Mutating a nanobody against excinuclease ABC subunit C

The target was excinuclease ABC subunit C from Roseivirga, possibly a single domain of this DNA repair protein. Its site combined an exposed strand, neighboring helices and loops, and the C-terminal tail, mixing hydrophobic and acidic side chains. All structures and binding effects described here came from computation and were not measured in experiments.

Target sequence: MAYGGSVYILTNKNKTTLYTGVTSDLGARLRQHRNKAFPNSFTARYNLTVLVYMEHFSSIEEAIQREKAIKAKTRANKEKLIDSVNPNWDDLANEVLNW

Starting nanobody sequence: QVQLVESGGGLVQPGGSLRLSCAASGSDYIVLSSGWYRQAPGKQRELVAHITGGGSTNYADSVKGRFTISRDNAKNTVYLQMNSLKPEDTAVYYCNERTLKRAPSSSRWVLAPPSWGQGTQVTVSS

Backbone model:
């Protein structure tokens, strides 16, 4: 996509840690997470490679505002958001990488 | 919302073949992935085959080399070609799609709950 941005939530295998991010290219960002391109990053240190949630916007500014809103949520409210559309917490990464 | 209808099930002898179809209808969605699952009596539903919108496939070990998933985007239809069928393949087969839906009056695309068909029976019996 030439424009826009995505908001996403990652977790680890045991689903104990959540990470909210925003990016202009979700596929590229997920490949970076899988390859541990930044080994000292939070997501690399905690093995946050499981994509459980995403939204896409035509504007990166809208995505940034949504990321802030999601980051402000409690853990319980982030879980409710994920559960509403991905109740099994399936890993969505492969679907998005080839999108 | 996406509506899914499976077809192509039936009774077949061991070693035979069937082709299942999953026709999708609806508007204002993008398919992220499609899959075939099966459930035998008294067992849990299990993944059989999965295909992403970009064409990457994945299969359960029990069906590799015998089953092929494919997608015809012009027809919004996903297929499961089942060859060399065995009695243990007997089950109700369900198709599933994971989609993004367009939020009303907006440029935002959001993940929708997975969509499921009603299922089609496959019976492999001598």
């Amino acid at each position: 996509m030439a424009y826009g941005g995505s908001v996403y939530i990652l977790t680890n295998k045991n689903k104990t840690t959540l990470y909210t991010g925003v990016t202009s290219d979700l596929g590229a960002r997920l490949r970076q997470h899988r390859n541990k391109a930044f080994p000292n990053s939070f997501t690399a240190r905690y093995n946050l490679t499981v994509l459980v949630y995403m939204e896409h916007f035509s504007s990166i500014e809208e995505a940034i505002q949504r990321e802030k809103a999601i980051k402000a949520k409690t853990r319980a409210n982030k879980e409710k958001l994920i559960d509403s559309v991905n109740p099994n917490w399936d890993d969505l990464a492969n679907e998005v990488l080839n999108w | 919302q996406v509506q899914l209808v499976e077809s192509g099930g039936g009774l077949v002898q061991p070693g035979g073949s069937l082709r299942l179809s999953c026709a999708a209808s609806g508007s204002d969605y993008i398919v992220l992935s499609s899959g075939w699952y099966r459930q035998a009596p008294g067992k849990q539903r299990e993944l059989v085959a999965h295909i992403t919108g970009g064409g990457s496939t994945n299969y359960a070990d029990s069906v590799k080399g015998r089953f092929t998933i494919s997608r015809d985007n012009a027809k919004n239809t996903v297929y499961l070609q089942m060859n060399s069928l065995k009695p243990e393949d007997t089950a109700v087969y369900y198709c599933n799609e994971r989609t993004l839906k367009r939020a009303p009056s907006s440029s935002r695309w959001v993940l929708a709950p997975p969509s499921w068909g009603q299922g089609t029976q496959v019976t492999v019996s001598s």

Residues are numbered sequentially along each chain, without an antibody numbering scheme. The nanobody reached the site with its three binding loops, CDR1, CDR2 and CDR3. Each candidate was made from the running best, initially the starting nanobody, and compared with it.

The first candidate was p.Arg108Tyr/p.Trp109Val, in CDR3. Arg108 had formed a salt bridge with target Glu55 and rested against Phe57, close to the like-charged Arg66, while Trp109 shared a backbone hydrogen bond with target His56. The candidate was predicted to bind worse. It could not be placed reliably on the target, and losing the salt bridge was one plausible cause.

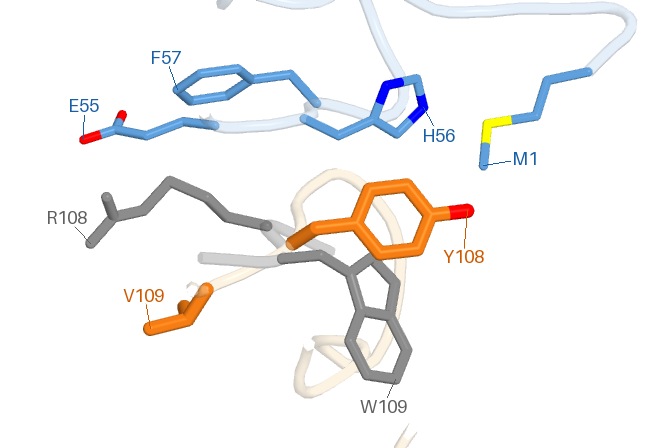
p.Arg108Tyr/p.Trp109Val overlaid on the earlier pose near target Glu55, His56 and Phe57, with old side chains gray, new ones orange and target residues blue. In every panel, a dashed line is a polar contact in that particular model; only those that persist from model to model count as bonds in the text.

In p.Ile30Pro/p.Arg108Asn, the same arginine changed along with CDR1 Ile30, which had grazed target Trp99. The predicted loss was large, with no dependable pose. Asparagine is short and uncharged, so it could not replace the salt bridge, and proline may also have distorted CDR1.

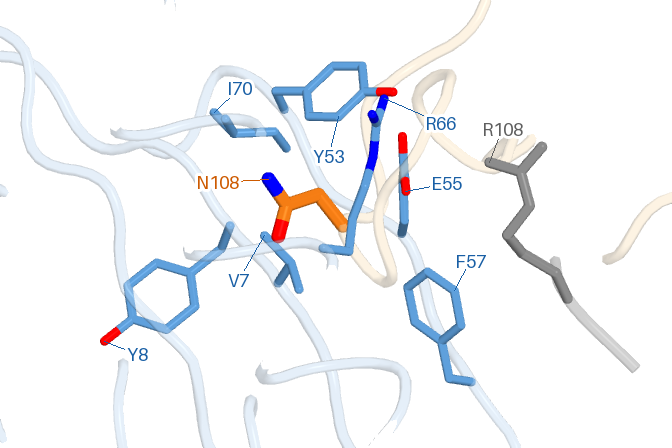
p.Arg108Asn overlaid on the earlier pose near target Glu55, Phe57 and Arg66.

Next came p.Ser33Tyr/p.Leu111Asn. CDR1 Ser33 had hydrogen-bonded to target Glu95, and CDR3 Leu111 had nestled against target Val85 and Leu92. The calculation strongly disfavored the pair and left its position uncertain. A polar amide probably suited that hydrophobic patch poorly, though the bulky tyrosine could share the blame.

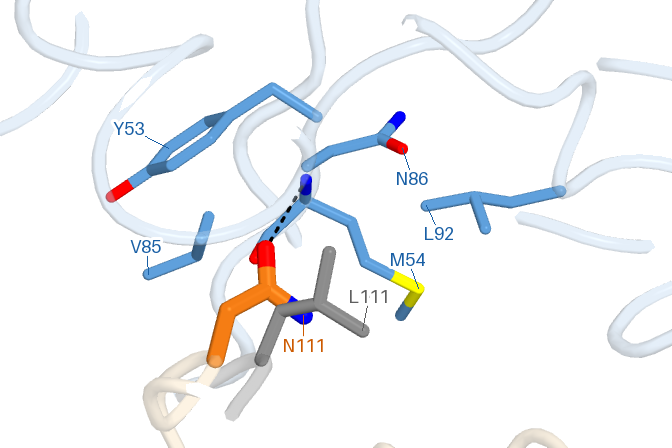
p.Leu111Asn with target Val85 and Leu92.

The pair p.Thr52Leu/p.Arg98Asn altered CDR2 Thr52, at the fringe of target Asn94, Glu95 and Asn98, and CDR3 Arg98, which had paired with target Asp90, bonded to the Val85 backbone and leaned on Leu92. This candidate was far inferior by the score. No clear binding mode emerged, perhaps because asparagine lacked arginine's reach and charge.

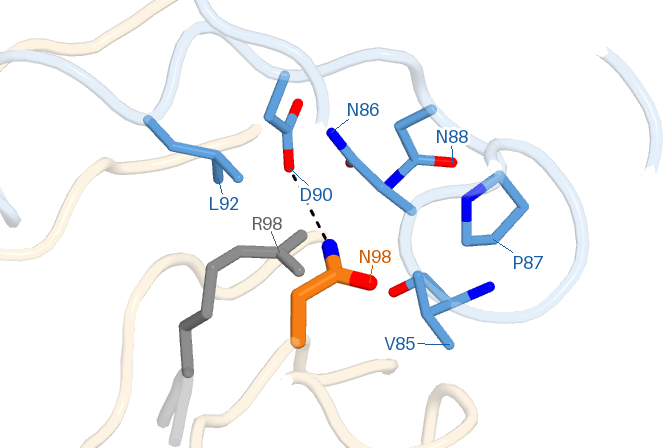
p.Arg98Asn with target Val85, Asp90 and Leu92.

With p.Gly54Asp/p.Ser107Ile, the residues replaced were a CDR2 glycine brushing target Asn98 and a CDR3 serine hydrogen-bonded to target Ser58. The result was a predicted loss, without a trustworthy pose. Isoleucine has no hydroxyl to offer, and aspartate may have restricted a loop that relied on glycine's flexibility.

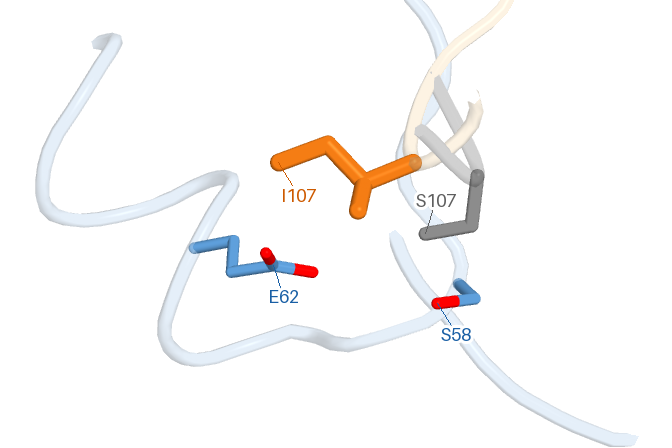
p.Ser107Ile overlaid on the earlier pose near target Ser58 and Glu62.

Further along CDR3, p.Ala112Gln/p.Pro113Arg replaced an alanine that skimmed target Val85 and a proline that lay against it. The candidate was predicted to bind better and became the running best. Gln112 stayed peripheral, but Arg113 hydrogen-bonded to the backbone of target Asp83 and Ser84 and lay along Ser84, Val85 and Pro87. Carbonyls at the end of a helix are good partners for arginine, which may explain the gain. Elsewhere, binder Arg98 added a salt bridge to target Glu95, and binder Ser107 a hydrogen bond to target Glu62.

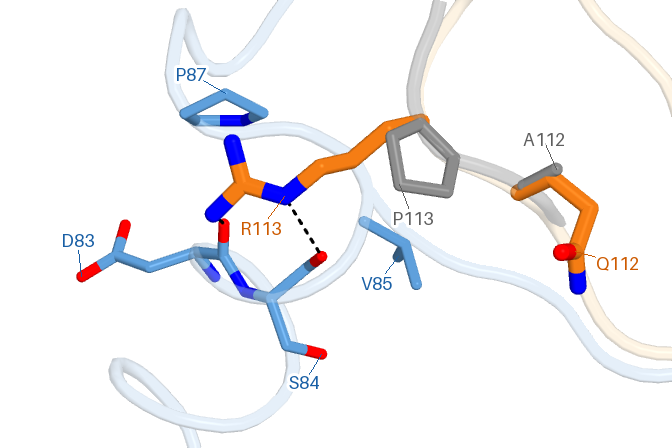
p.Ala112Gln/p.Pro113Arg with target Asp83, Ser84, Val85 and Pro87.

Both of those binder residues changed in p.Arg98Val/p.Ser107Thr: the arginine bridging target Asp90 and Glu95, and the serine bonded to target Ser58 and Glu62. This was predicted to be very damaging, and the complex was poorly defined. Threonine retains a hydroxyl, so the missing positive charge seemed the likelier cause, though neither mutation was tested alone.

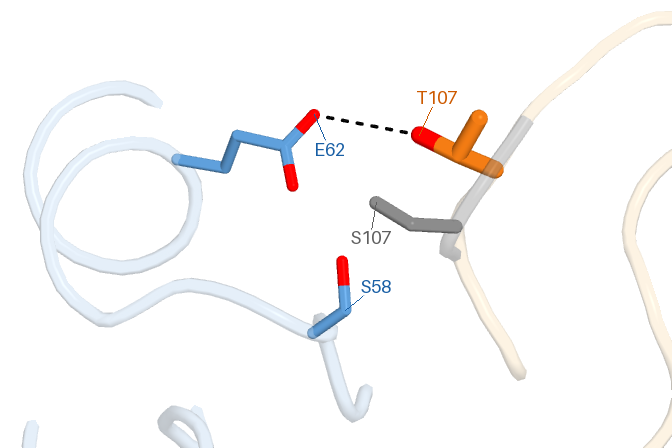
p.Ser107Thr with target Ser58 and Glu62.

The candidate p.Leu32His/p.Val110Phe changed CDR1 Leu32, which rested on target Trp99, and CDR3 Val110, which lightly touched target Tyr53. It was predicted to bind much worse and had no reliable placement. Histidine may have been too polar for leucine's role, or phenylalanine too large for valine's space.

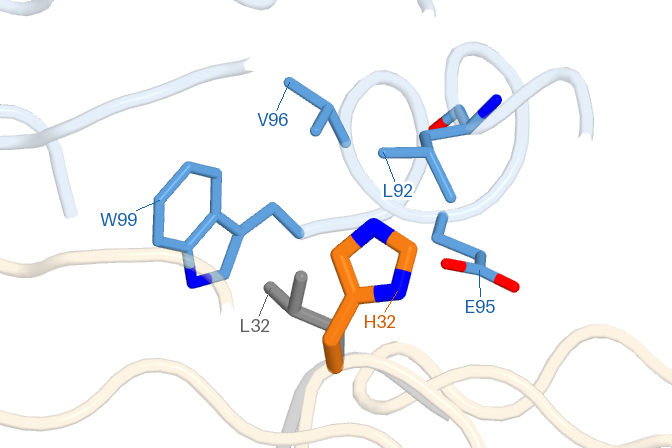
p.Leu32His overlaid on the earlier pose near target Val96 and Trp99.

In p.Leu100Met/p.Leu111Pro, CDR3 Leu100 had been seated against target Met54 and Trp99, and Leu111 against target Val85 and Leu92. A large predicted loss followed, with the pose unresolved. Methionine is a mild substitute, whereas proline removes a backbone NH and could have disrupted the loop's course beside the target strand.

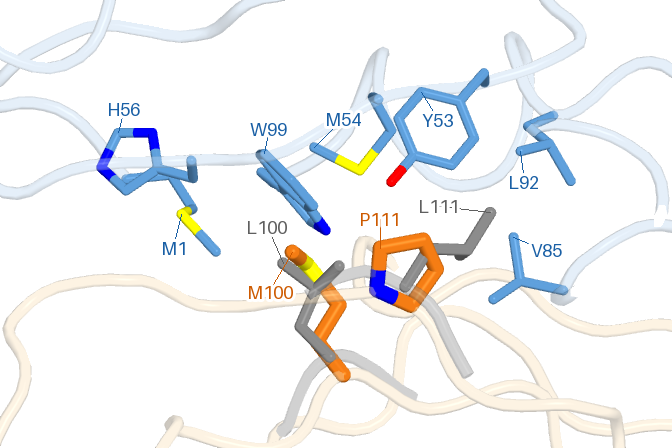
p.Leu100Met/p.Leu111Pro with target Met54, Val85, Leu92 and Trp99.

Then p.Leu32Phe/p.Arg108Lys replaced the leucine on target Trp99 and the arginine paired with target Glu55. The calculation heavily disfavored it. The nanobody adopted a different pose, with Phe32 against target Tyr3, Leu26 and Val96, while Lys108 kept the Glu55 salt bridge and the Phe57 contact. Preserving the charge was not enough here, possibly because the larger ring at position 32 displaced the binder.

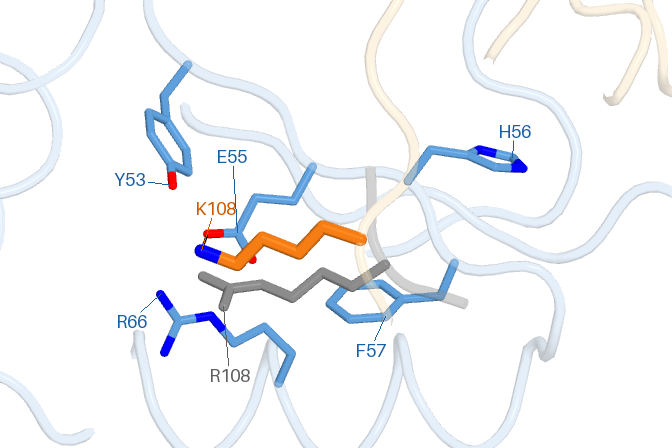
p.Arg108Lys with target Glu55, Phe57 and Arg66.

The mutations p.Gly53Arg/p.Leu100Arg put arginines in place of a CDR2 glycine with no steady target contact and the leucine touching target Met54 and Trp99. By the score, the candidate was far inferior, and its pose was doubtful. Burying a charge against those hydrophobic residues would probably be costly.

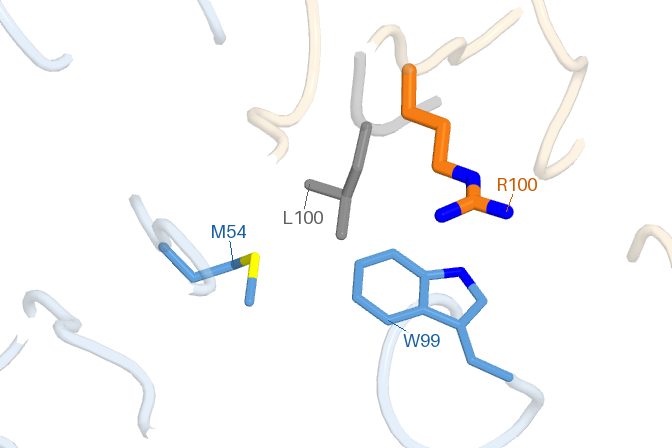
p.Leu100Arg with target Met54 and Trp99.

Both leucines contacting target Trp99 changed in p.Leu32Phe/p.Leu100Ile. Binding was predicted to be much weaker, and no convincing arrangement was found. Both replacements were hydrophobic, suggesting that this patch was sensitive to shape as well as polarity.

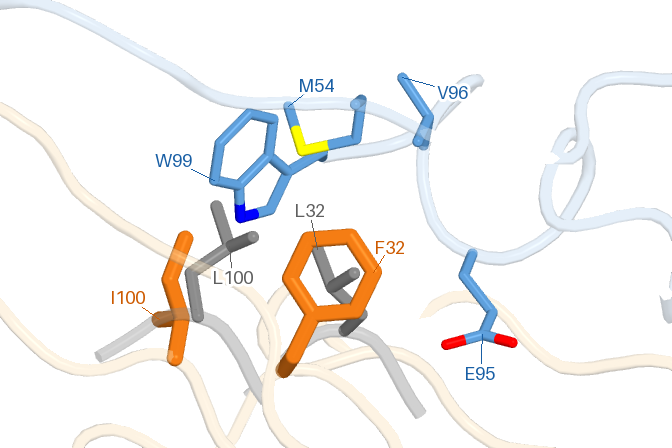
p.Leu32Phe/p.Leu100Ile with target Met54, Val96 and Trp99.

Another candidate, p.Gly54Leu/p.Ser107Ala, changed the glycine near target Asn98 and the serine bonded to target Ser58 and Glu62. It brought a large predicted loss. Leu54 settled against Asn98, but Ala107 kept only the backbone bond to Ser58, and binder His50 and Thr52 lost their packing against target Glu95. The missing hydroxyl and a disturbed CDR2 could both have contributed.

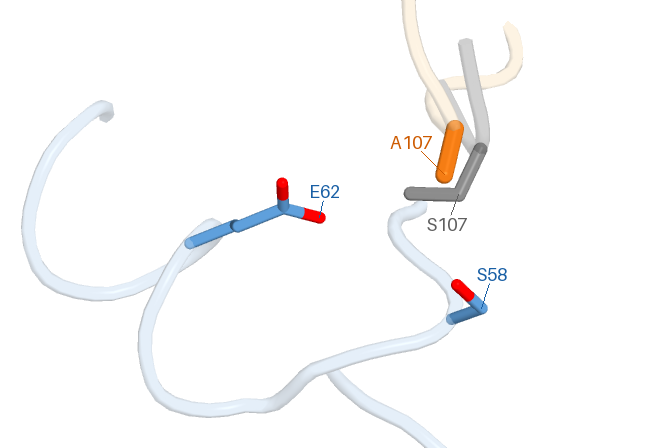
p.Ser107Ala with target Ser58 and Glu62.

The same glycine and serine, with the same contacts, were replaced in p.Gly54Asn/p.Ser107His. This pair was disfavored by the calculation, though less severely. Asn54 met target Asn98, and His107 kept the backbone bond and contact with target Ser58, which may have softened the loss. The serine's side-chain hydrogen bonds were gone, as was binder His50's packing against target Glu95.

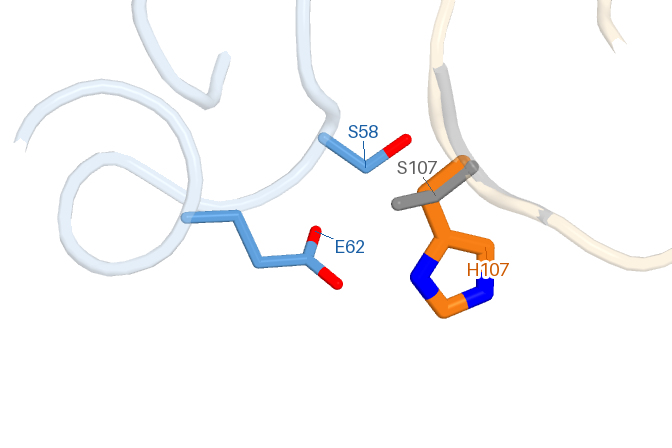
p.Ser107His with target Ser58 and Glu62.

In p.Leu111Val/p.Arg113Lys, the leucine had touched target Val85 and Leu92, and the arginine had bonded to the backbone of target Asp83 and Ser84. The pair was predicted to be tolerated, with essentially no change, and was not carried forward. Val111 kept leucine's contacts and added target Tyr53 and Met54, including a backbone bond to Met54. Lys113 exchanged arginine's hydrogen bonds for a backbone bond to Val85, and binder Ser107 loosened its hold on target Ser58. Gains and losses apparently balanced.

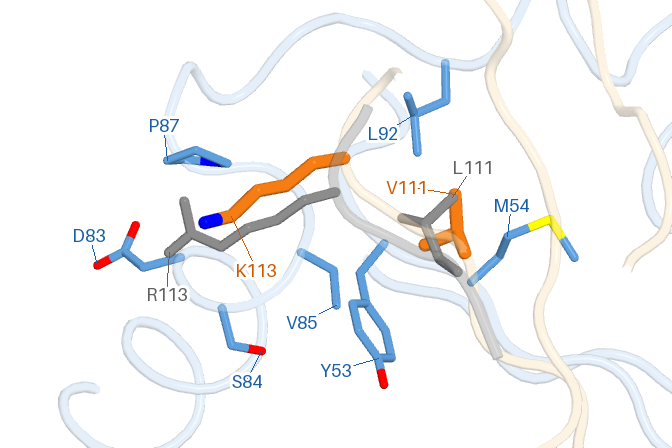
p.Leu111Val/p.Arg113Lys with target Tyr53, Met54, Asp83, Ser84 and Val85.

Also in CDR3, p.Trp109His/p.Pro114Glu replaced the tryptophan that lay against target His56 and bonded to its backbone, and a proline grazing target Val85. The candidate was superior by the score and became the running best. His109 kept the backbone bond, while Glu114 sat near the like-charged target Asp90, so these contacts did not explain the gain. A subtle resettling may have helped, since binder Leu32 now touched target Met54, Leu111 bonded to the Met54 backbone, and Val110 touched target Glu55.

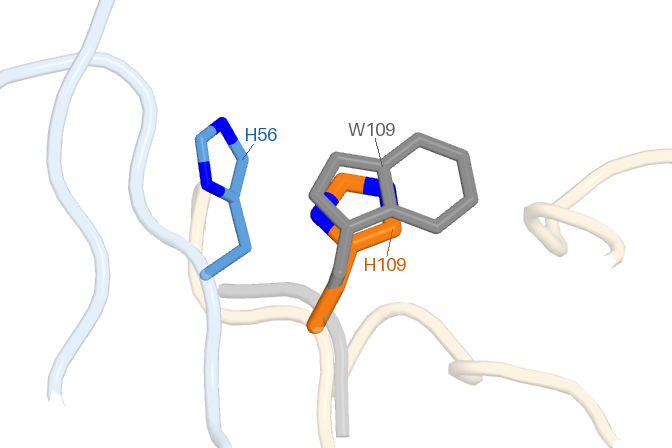
p.Trp109His with target His56.

The pair p.Ser33Arg/p.Gly53Ser changed the CDR1 serine hydrogen-bonded to target Glu95 and the CDR2 glycine that lacked a steady partner. This gave a predicted gain, and the running best took on both mutations. Arg33 formed a salt bridge with Glu95, and Ser53 hydrogen-bonded to its backbone. Holding that glutamate by both side chain and backbone probably helped, though the contributions could not be separated. Binder Leu32 traded target Met54 for Val96, and binder Val110 lost its packing against target Glu55.

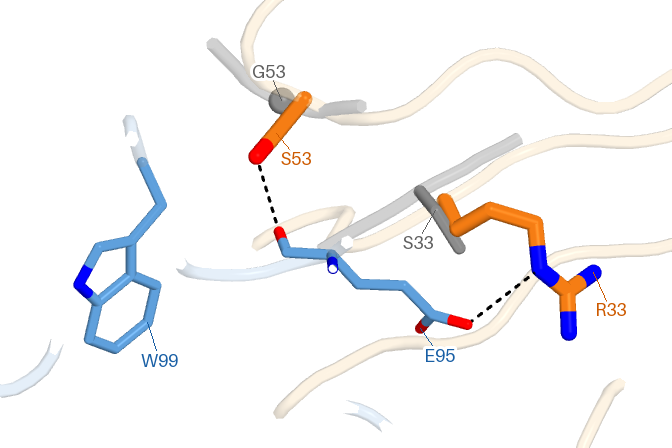
p.Ser33Arg/p.Gly53Ser with target Glu95 and Trp99.

With p.Arg108Ile/p.Leu111Ile, isoleucines replaced the arginine paired with target Glu55 and the leucine now touching target Tyr53, Val85 and Leu92. The combination was predicted to be highly damaging and could not be positioned with confidence. The similarly branched valine had been tolerated at 111, making the loss of Arg108 the stronger suspect.

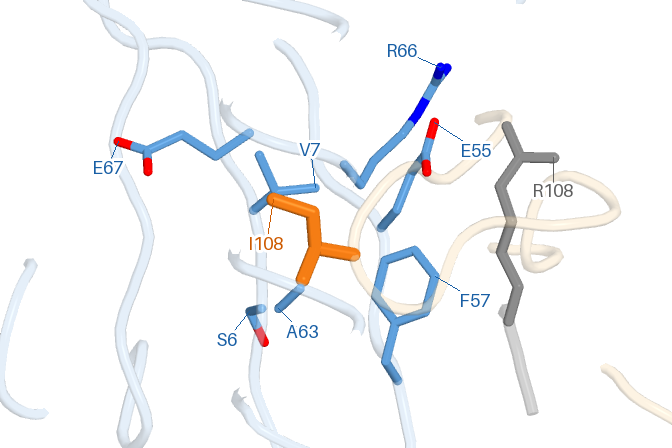
p.Arg108Ile overlaid on the earlier pose near target Glu55, Phe57 and Arg66.

In CDR2, p.Thr52Ser/p.Gly54Met changed the threonine now resting on target Glu95 and the glycine beside target Asn98. The candidate was predicted to bind worse. Met54 reached Asn98 and binder Val110 regained target Glu55, but Ser52 only brushed Glu95 and binder Ser53 lost its bond to that residue's backbone. The weaker grip on Glu95 probably outweighed the additions.

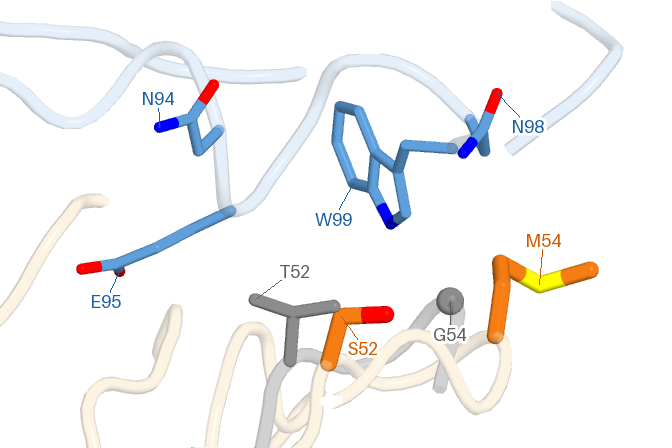
p.Thr52Ser/p.Gly54Met with target Glu95 and Asn98.

The best design overall was p.Ser33Arg/p.Gly53Ser/p.Trp109His/p.Ala112Gln/p.Pro113Arg/p.Pro114Glu. It was predicted to bind far better than the starting nanobody, with a confidently modelled interface.

Final nanobody sequence: QVQLVESGGGLVQPGGSLRLSCAASGSDYIVLRSGWYRQAPGKQRELVAHITSGGSTNYADSVKGRFTISRDNAKNTVYLQMNSLKPEDTAVYYCNERTLKRAPSSSRHVLQRESWGQGTQVTVSS

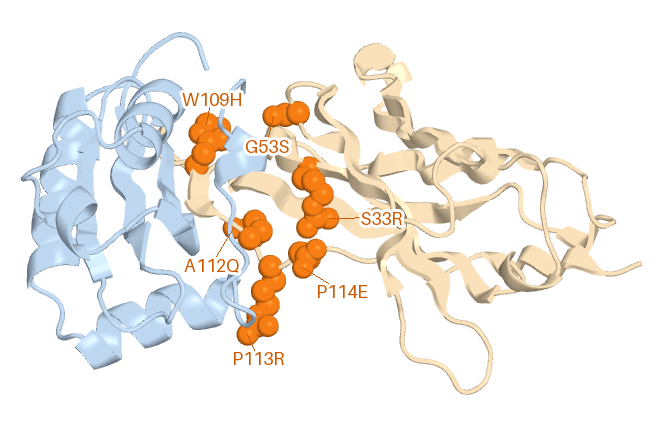
The final complex, with the target pale blue, the nanobody pale orange and side chains that differ from the start as orange spheres.

Because mutations came in pairs, the lessons for single positions remain inferences. The predictions favored positive charge facing the target's acidic residues: binder Arg33 at Glu95, Arg98 between Asp90 and Glu95, and Arg108 at Glu55. They favored leucines at binder positions 32 and 100 against target Trp99 and its neighbors, and leucine or valine at 111 against target Tyr53, Val85 and Leu92. Small hydroxyl-bearing residues suited the polar contacts, with binder Thr52 and Ser53 at target Glu95 and binder Ser107 at target Ser58 and Glu62. Position 109 kept its backbone bond to target His56 as either tryptophan or histidine, and position 113 was well served by arginine reaching the end of the target helix, with lysine tolerated alongside Val111.

The predictions disfavored candidates that put polar or charged residues on the hydrophobic patches, a ring at binder position 32 or proline at 111. They also disfavored every candidate that replaced binder Gly54, Arg98, Ser107 or Arg108, even when the new side chain made contacts of its own.